# Shaping a minibinder against cysteine dioxygenase

The target is cysteine dioxygenase type I from Actinomycetes, an iron enzyme that oxidizes cysteine.

Target sequence: MTEQLSSPPMVASGVDSPPRPGLAELVARIRPRARRRADPRTIAQQVADVLEETMPSVDLLTAAERAGSPDGYTRHTLHTEATFSVSAVVWRPGQVTDIHDHLVWCSFVVLQGTETETLYDIDGDRLVEIGERRRPAGSVTGVAPPDDIHRVRNTGDTTAITLHVYGADLSSGTSVRRTYELKDDR

The starting binder, 67 residues long: MYYTDFDRDAYRAAKEAFREYREKYGDNPDVSEDFLEERGLEDPDAIHYFLLFMRRYRRREARRRRQ

Predicted starting complex, target first:
């Protein structure tokens, strides 16, 4: 009599990510704008308008996801298709991105909390700060290369949550073109 | 502020490509994607610099037209 495991571990077939209330409707509203053949800045603004009109709920994320991580901001890909992707980002107080820019247009909305966005331009090998903007909950933004160099930080006292739409299928890649590392040693 | 890893070769390639574009199409952005594809400019840094040159040129042309 062999002592055999009675059955192999069941492979979860058809078990997917958690339910995302309202996501299917949001995606359907974004799609016709994201498929347009137009200036990327125009597309980004039209998608930002969809985000503002819809104003998605933080219930797109689970309670665990909304809690974030002490190790840095967290990113949750919610949807990808050929012309766009939707991601949520969760920021505990003080969490910050690198200074970076993108391969494609991006639209985003602040669903909860506040972030501060620092905007940059480049001149050859120089990086120049050109502005700073507080973005409270409800605010929307659309940006496109080459006017999209920025750094984002949660400067508030509570966890912030943002939702982002990028103009590409990001299932196997990133929207980031470049991160900028400063030469200064101080 | 200065940043590391500035790609001087990509910058020069983009500048040359933009000069060719401007001579043919001026500040019209509508065919820039087709031009970049036909020219084979695929390096993301070179494409970024091309777009910066276009933005700056369009801003200059817009100011000239208002004056």

The site includes the target's strands and loops at D121–V128 and R177–K183, its P145–I149 loop, and the stretch R37–R41. The binder starts with its N-terminal loop along the first two segments and its third helix against target P146.

Every structure and outcome here is computed rather than measured. Edits always name binder residues, and each candidate is compared with the working design, the best one so far.

## The N-terminal loop and the third helix

Problem: In your opinion, does Y2S+Y3T push predicted affinity up or down?

Solution: Down, and far down in the prediction. Binder Y2 rests against target D125, R126 and K183, while binder Y3 lies among target residues including I122 and Y180 and hydrogen-bonds to the G124 backbone. With small polar replacements, the binder cannot be placed reliably. Lost aromatic surface is a plausible cause, though the two edits cannot be separated.

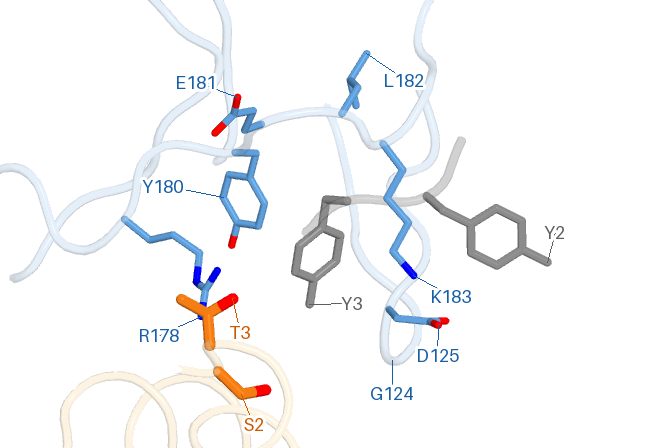
Y2S+Y3T overlaid on the earlier pose near target D125, Y180 and K183, with old side chains gray, new ones orange and target residues blue. Dashes in these pictures mark polar contacts in a single prediction; some don't hold up in repeat predictions, and the text doesn't count them.

Problem: Would H48W be a step backward for this binder?

Solution: No, a predicted step forward. In the third helix, histidine touches target P146 and hydrogen-bonds to R177. Tryptophan still touches both, reaches target D101, I122, P145 and I149, and hydrogen-bonds to D148 instead. The larger ring appears to fill this partly nonpolar patch better, although binder D45 loses its salt bridge to target R178. H48W joins the working design.

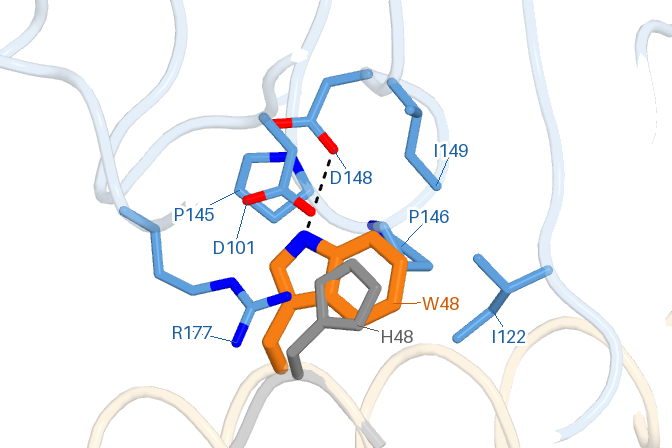
H48W among target D101, I122, P146, D148 and R177.

Problem: Will M1L let the modelled binder engage the target more strongly?

Solution: No, less strongly, by prediction. Leucine keeps the backbone hydrogen bond to target L127 and the contact with L182, but loses Y120, perhaps for want of methionine's reach. Elsewhere, binder R56 loses its hydrogen bond to target I122, while binder D45 regains target R178.

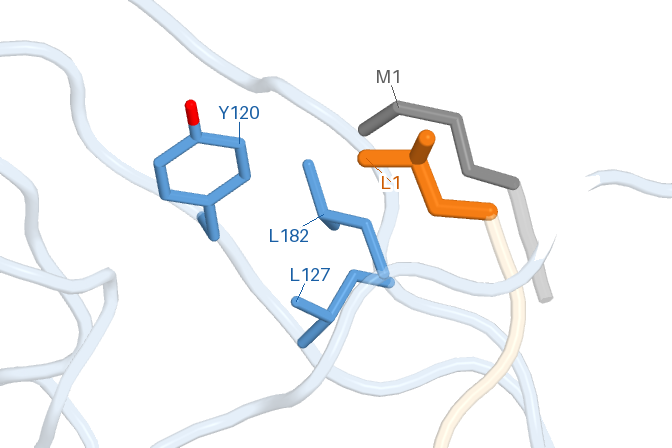
M1L beside target Y120, L127 and L182.

Problem: How would you rate Y3N as a modification to predicted binding?

Solution: Very harmful, most likely. The tyrosine lies against target G124 through L127 and Y180, and with asparagine no dependable arrangement emerges. In this design, position 3 seems to need more bulk than a small amide supplies.

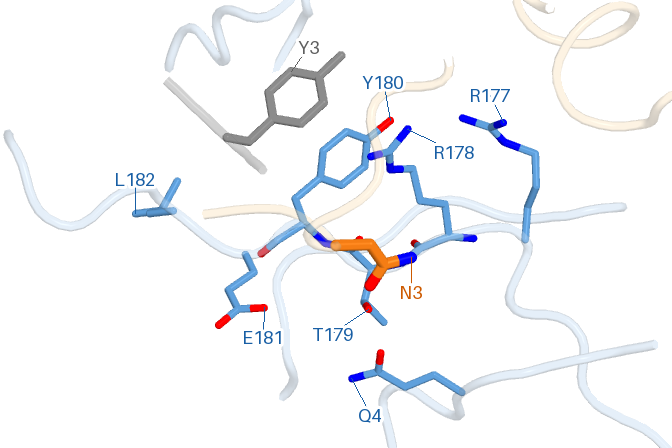
Y3N overlaid on the earlier pose near target R178, Y180 and L182.

Problem: Which way do you think M1L+R55E moves predicted affinity?

Solution: Sharply down in the model, with no settled placement. Besides repeating the unfavorable leucine, this candidate reverses the charge of binder R55, which pairs with target D147. Repulsion between the two acids could explain the larger drop.

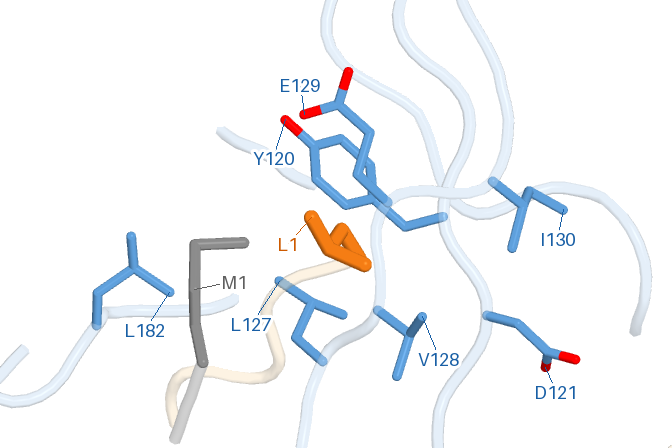
M1L overlaid on the earlier pose near target Y120, L127 and L182.

Problem: Would M1I+Y2K set this binder back?

Solution: Yes, predicted binding worsens greatly. Binder M1 touches target Y120 and L182, and binder Y2 touches target D125, R126 and K183. Branched isoleucine may fit poorly, and lysine brings positive charge near basic neighbors, but the candidate's position is too uncertain to check either idea.

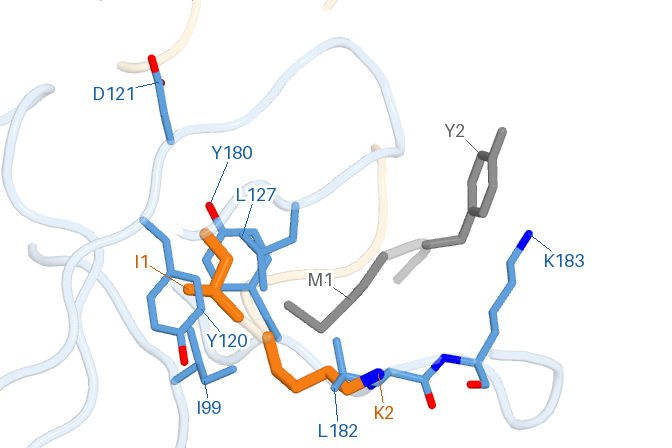
M1I+Y2K overlaid on the earlier pose near target Y120, L127 and K183.

Problem: Will T4Y give the binder a stronger predicted hold?

Solution: No, the computed hold is about as strong. Threonine hydrogen-bonds to target E181, whereas tyrosine takes the place by target D125, R126 and Y180 that binder Y3 holds in the working design. Binder Y2 takes over M1's backbone bond to target L127. The loop apparently slides by one residue, trading like for like. The edit is not kept.

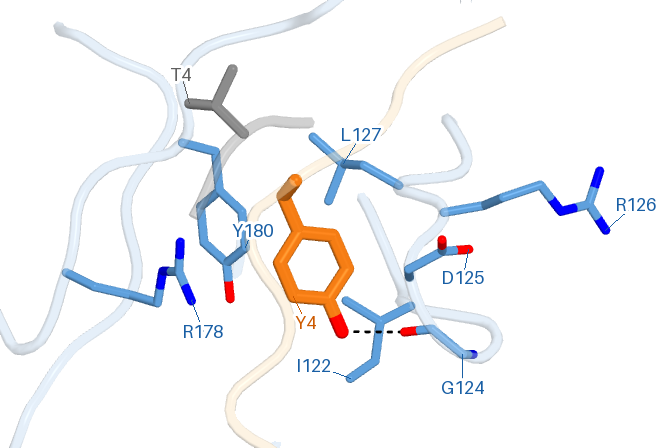
T4Y among target I122, D125, R126 and Y180.

Problem: What rating would you give W48L for predicted binding?

Solution: Severely harmful, most likely. Tryptophan's broad contact, from target D101 across P146 to R177, gives way to a complex that cannot be modelled with confidence. Leucine is smaller and has no side-chain donor for target D148, suggesting that hydrophobicity alone is insufficient.

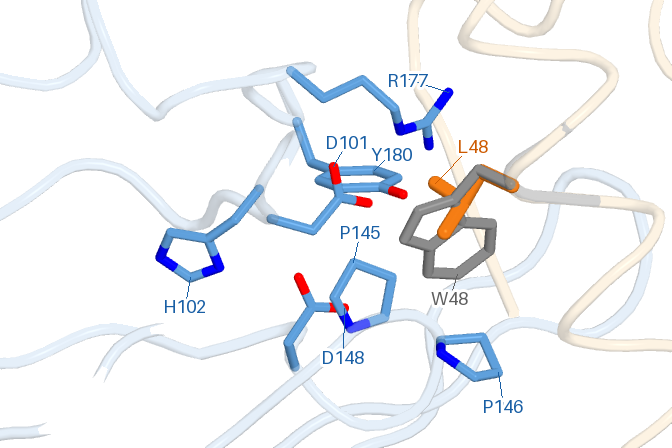
W48L overlaid on the earlier pose near target P146, D148 and R177.

## The second helix and the surrounding contacts

Problem: What is your view: does F6I+E33Q raise or lower predicted affinity?

Solution: It raises predicted affinity, and both edits are kept. Binder position 6 lets go of target G124 and D125, while Q33 in the second helix meets target P40, where glutamate has no steady contact. Binder P29 and D30 now reach target D39, and binder D34 pairs with target R37. Removing a negative charge may ease the approach to D39, but neither edit is tested alone. The N-terminal loop also shifts, setting binder Y2 against target L127 and binder T4 against target D125.

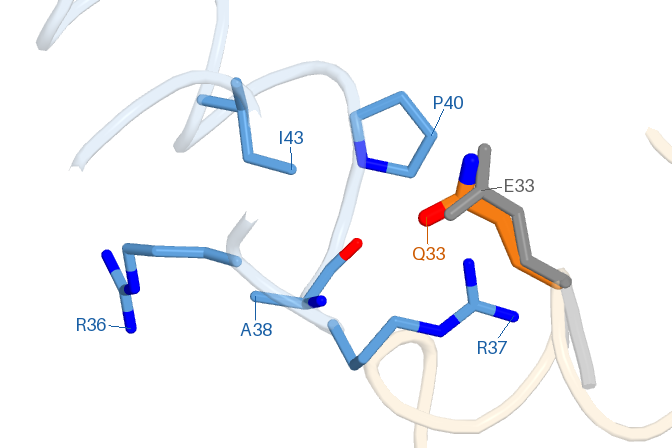
E33Q near target R37, A38 and P40, with the old binder overlaid on the new pose.

Problem: Would Y2R+D34S+L52R be a step backward?

Solution: No, the prediction is more like standing still. Binder position 2 loses its broad contact around target L127 and L182, and binder S34 holds target R37 by a hydrogen bond instead of a salt bridge. Binder R52, however, keeps target P146 while adding a salt bridge to D121 and a hydrogen bond to the I122 backbone. Gains may offset losses, and the working design stays unchanged.

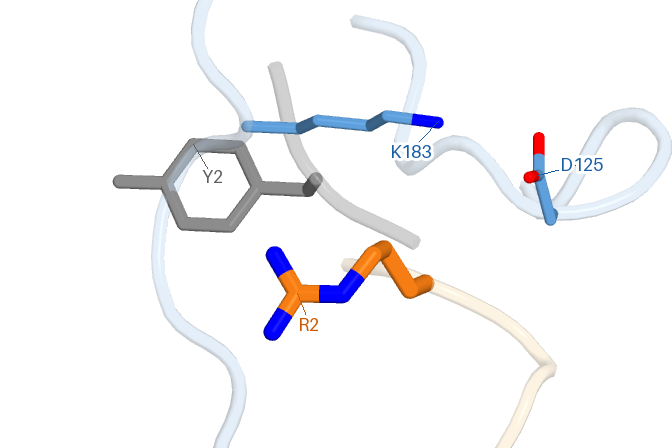
Y2R near target D125 and K183, with the old binder overlaid on the new pose.

Problem: Will D30W make the modelled binder engage more strongly?

Solution: No, less strongly, the model suggests. This loop aspartate touches target A38 and hydrogen-bonds to the D39 backbone. Tryptophan finds no lasting partner, and binder P29 and Q33 lose their contacts too. A short polar side chain seems better suited here.

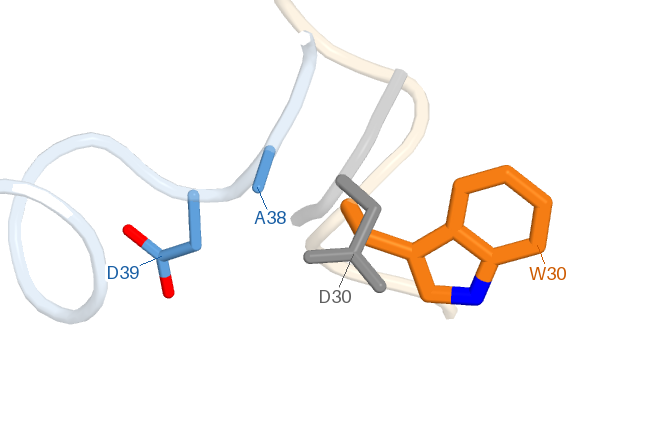
D30W beside target A38 and D39.

Problem: How do you rate Y3M+W48D for predicted binding?

Solution: Very harmful, most likely, leaving no trustworthy placement. The edits remove a tyrosine that touches target D125, R126 and D185, and replace the tryptophan with a small acid near target D101. Given W48L, losing the tryptophan may suffice, though Y3M could contribute.

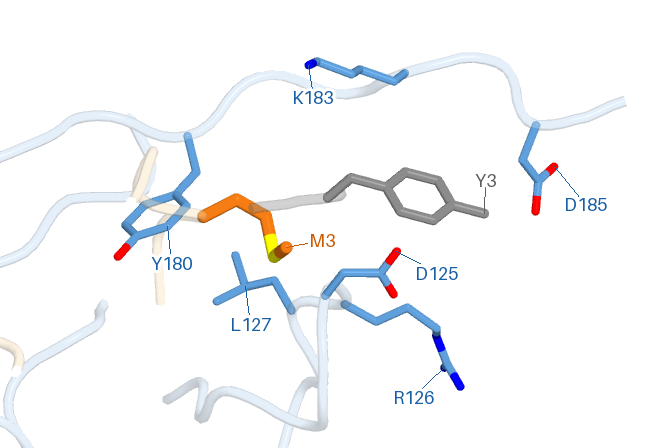
Y3M overlaid on the earlier pose near target D125, R126 and D185.

Problem: Would you say D34V+R59D pushes predicted affinity up or down?

Solution: Down, as computed. Binder D34 forms a salt bridge with target R37, which valine only grazes. Binder R59 pairs with target D147, which aspartate would tend to repel. The binder's contacts with target D39 and P40 also vanish, and binder W48's gains at target P145 and D148 apparently do not compensate.

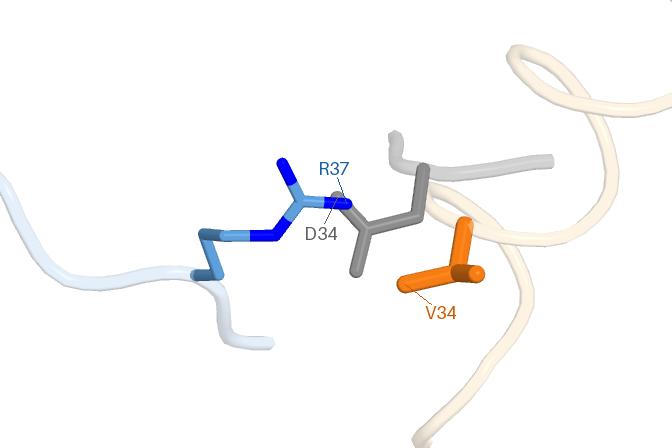
D34V beside target R37.

Problem: Would M1Q+E37G+L52V cost this binder ground?

Solution: Yes, predicted binding worsens greatly, and the binder's position becomes uncertain. Binder M1 touches target R126, binder E37 pairs with target R37, and binder L52 leans on target P146. Glycine removes the charge, and both it and valine can weaken helices, but the blame cannot be apportioned.

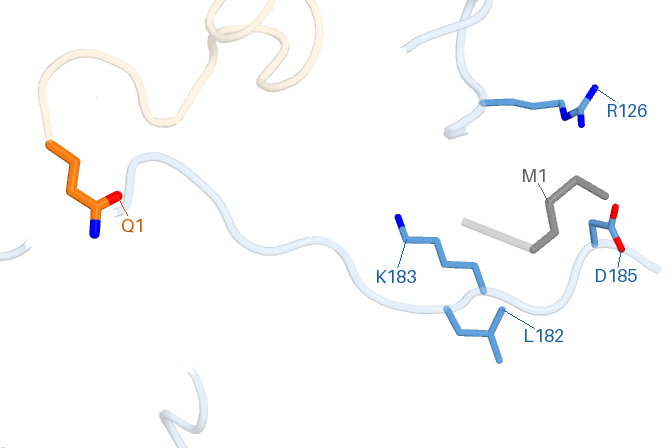
M1Q overlaid on the earlier pose near target R126, L182 and K183.

## Toward the two ends of the binder

Problem: Will R55K strengthen the predicted engagement?

Solution: No, it is predicted to weaken it. Like arginine, this third-helix lysine forms salt bridges with target D121 and D147 and touches P146, so the contacts do not explain the drop.

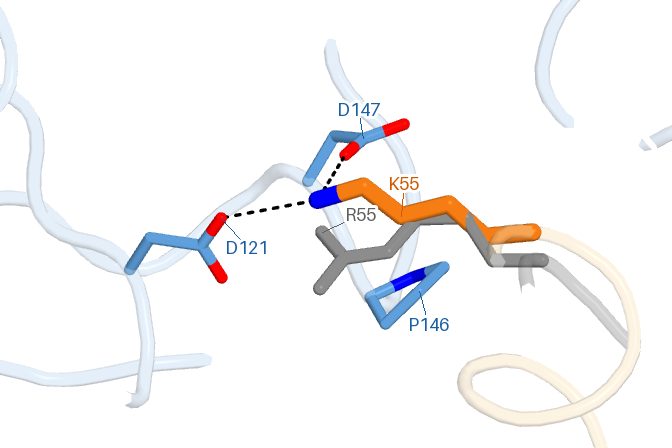
R55K beside target D121, P146 and D147.

Problem: How would you rate Y3N+T4I+R63A as a change to predicted binding?

Solution: Beneficial, most likely, and all three edits are kept. Binder I4 retains threonine's backbone bond to target D125 and contact with Y180, and adds target I122 and R126. Binder N3 only brushes the target, and position 63 has no steady contact before or after. Isoleucine is a plausible contributor, though it is not tested alone. Y3N, so damaging earlier, may be tolerated because the shifted loop now presents position 4 to target Y180.

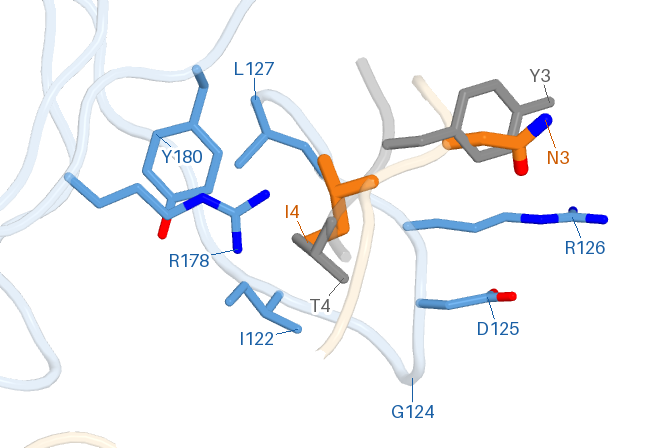
Y3N+T4I near target I122, D125, R126 and Y180.

## The interface as a whole

The best design carries Y3N+T4I+F6I+E33Q+H48W+R63A. It is predicted to bind far better than the start, with a confidently modelled interface.

Its sequence: MYNIDIDRDAYRAAKEAFREYREKYGDNPDVSQDFLEERGLEDPDAIWYFLLFMRRYRRREAARRRQ

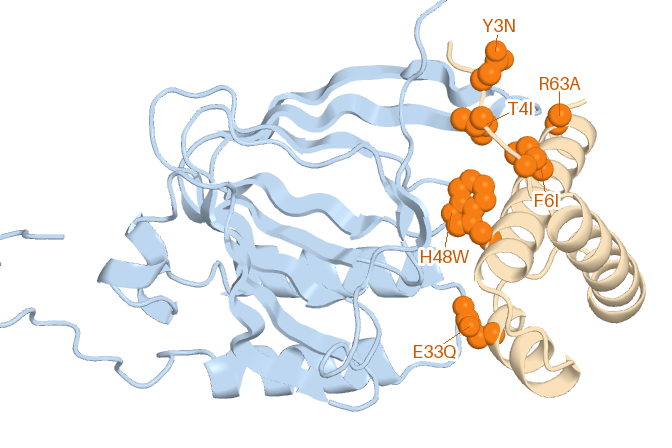
The final complex, with the target pale blue, the binder pale orange and side chains that differ from the start as orange spheres.

The predictions favor tryptophan at binder position 48, spanning target I122, P146, I149 and R177. They also favor an N-terminal loop that makes backbone bonds to target D125 and L127 and offers target Y180 a bulky, largely nonpolar side chain, from position 3 or 4 depending on how the loop sits.

Around these, the favored design matches charges: binder R55 and R59 face the target's acidic D121 and D147 patch, while binder D34 and E37 face target R37. Binder D30 and neutral Q33 meet target D39 and P40. Much of this outer evidence comes from combined edits.

The predictions argue against leucine or aspartate at binder position 48, shrinking the residue that faces target Y180, leucine at binder position 1, tryptophan at 30, lysine at 55, and acids opposite target D147.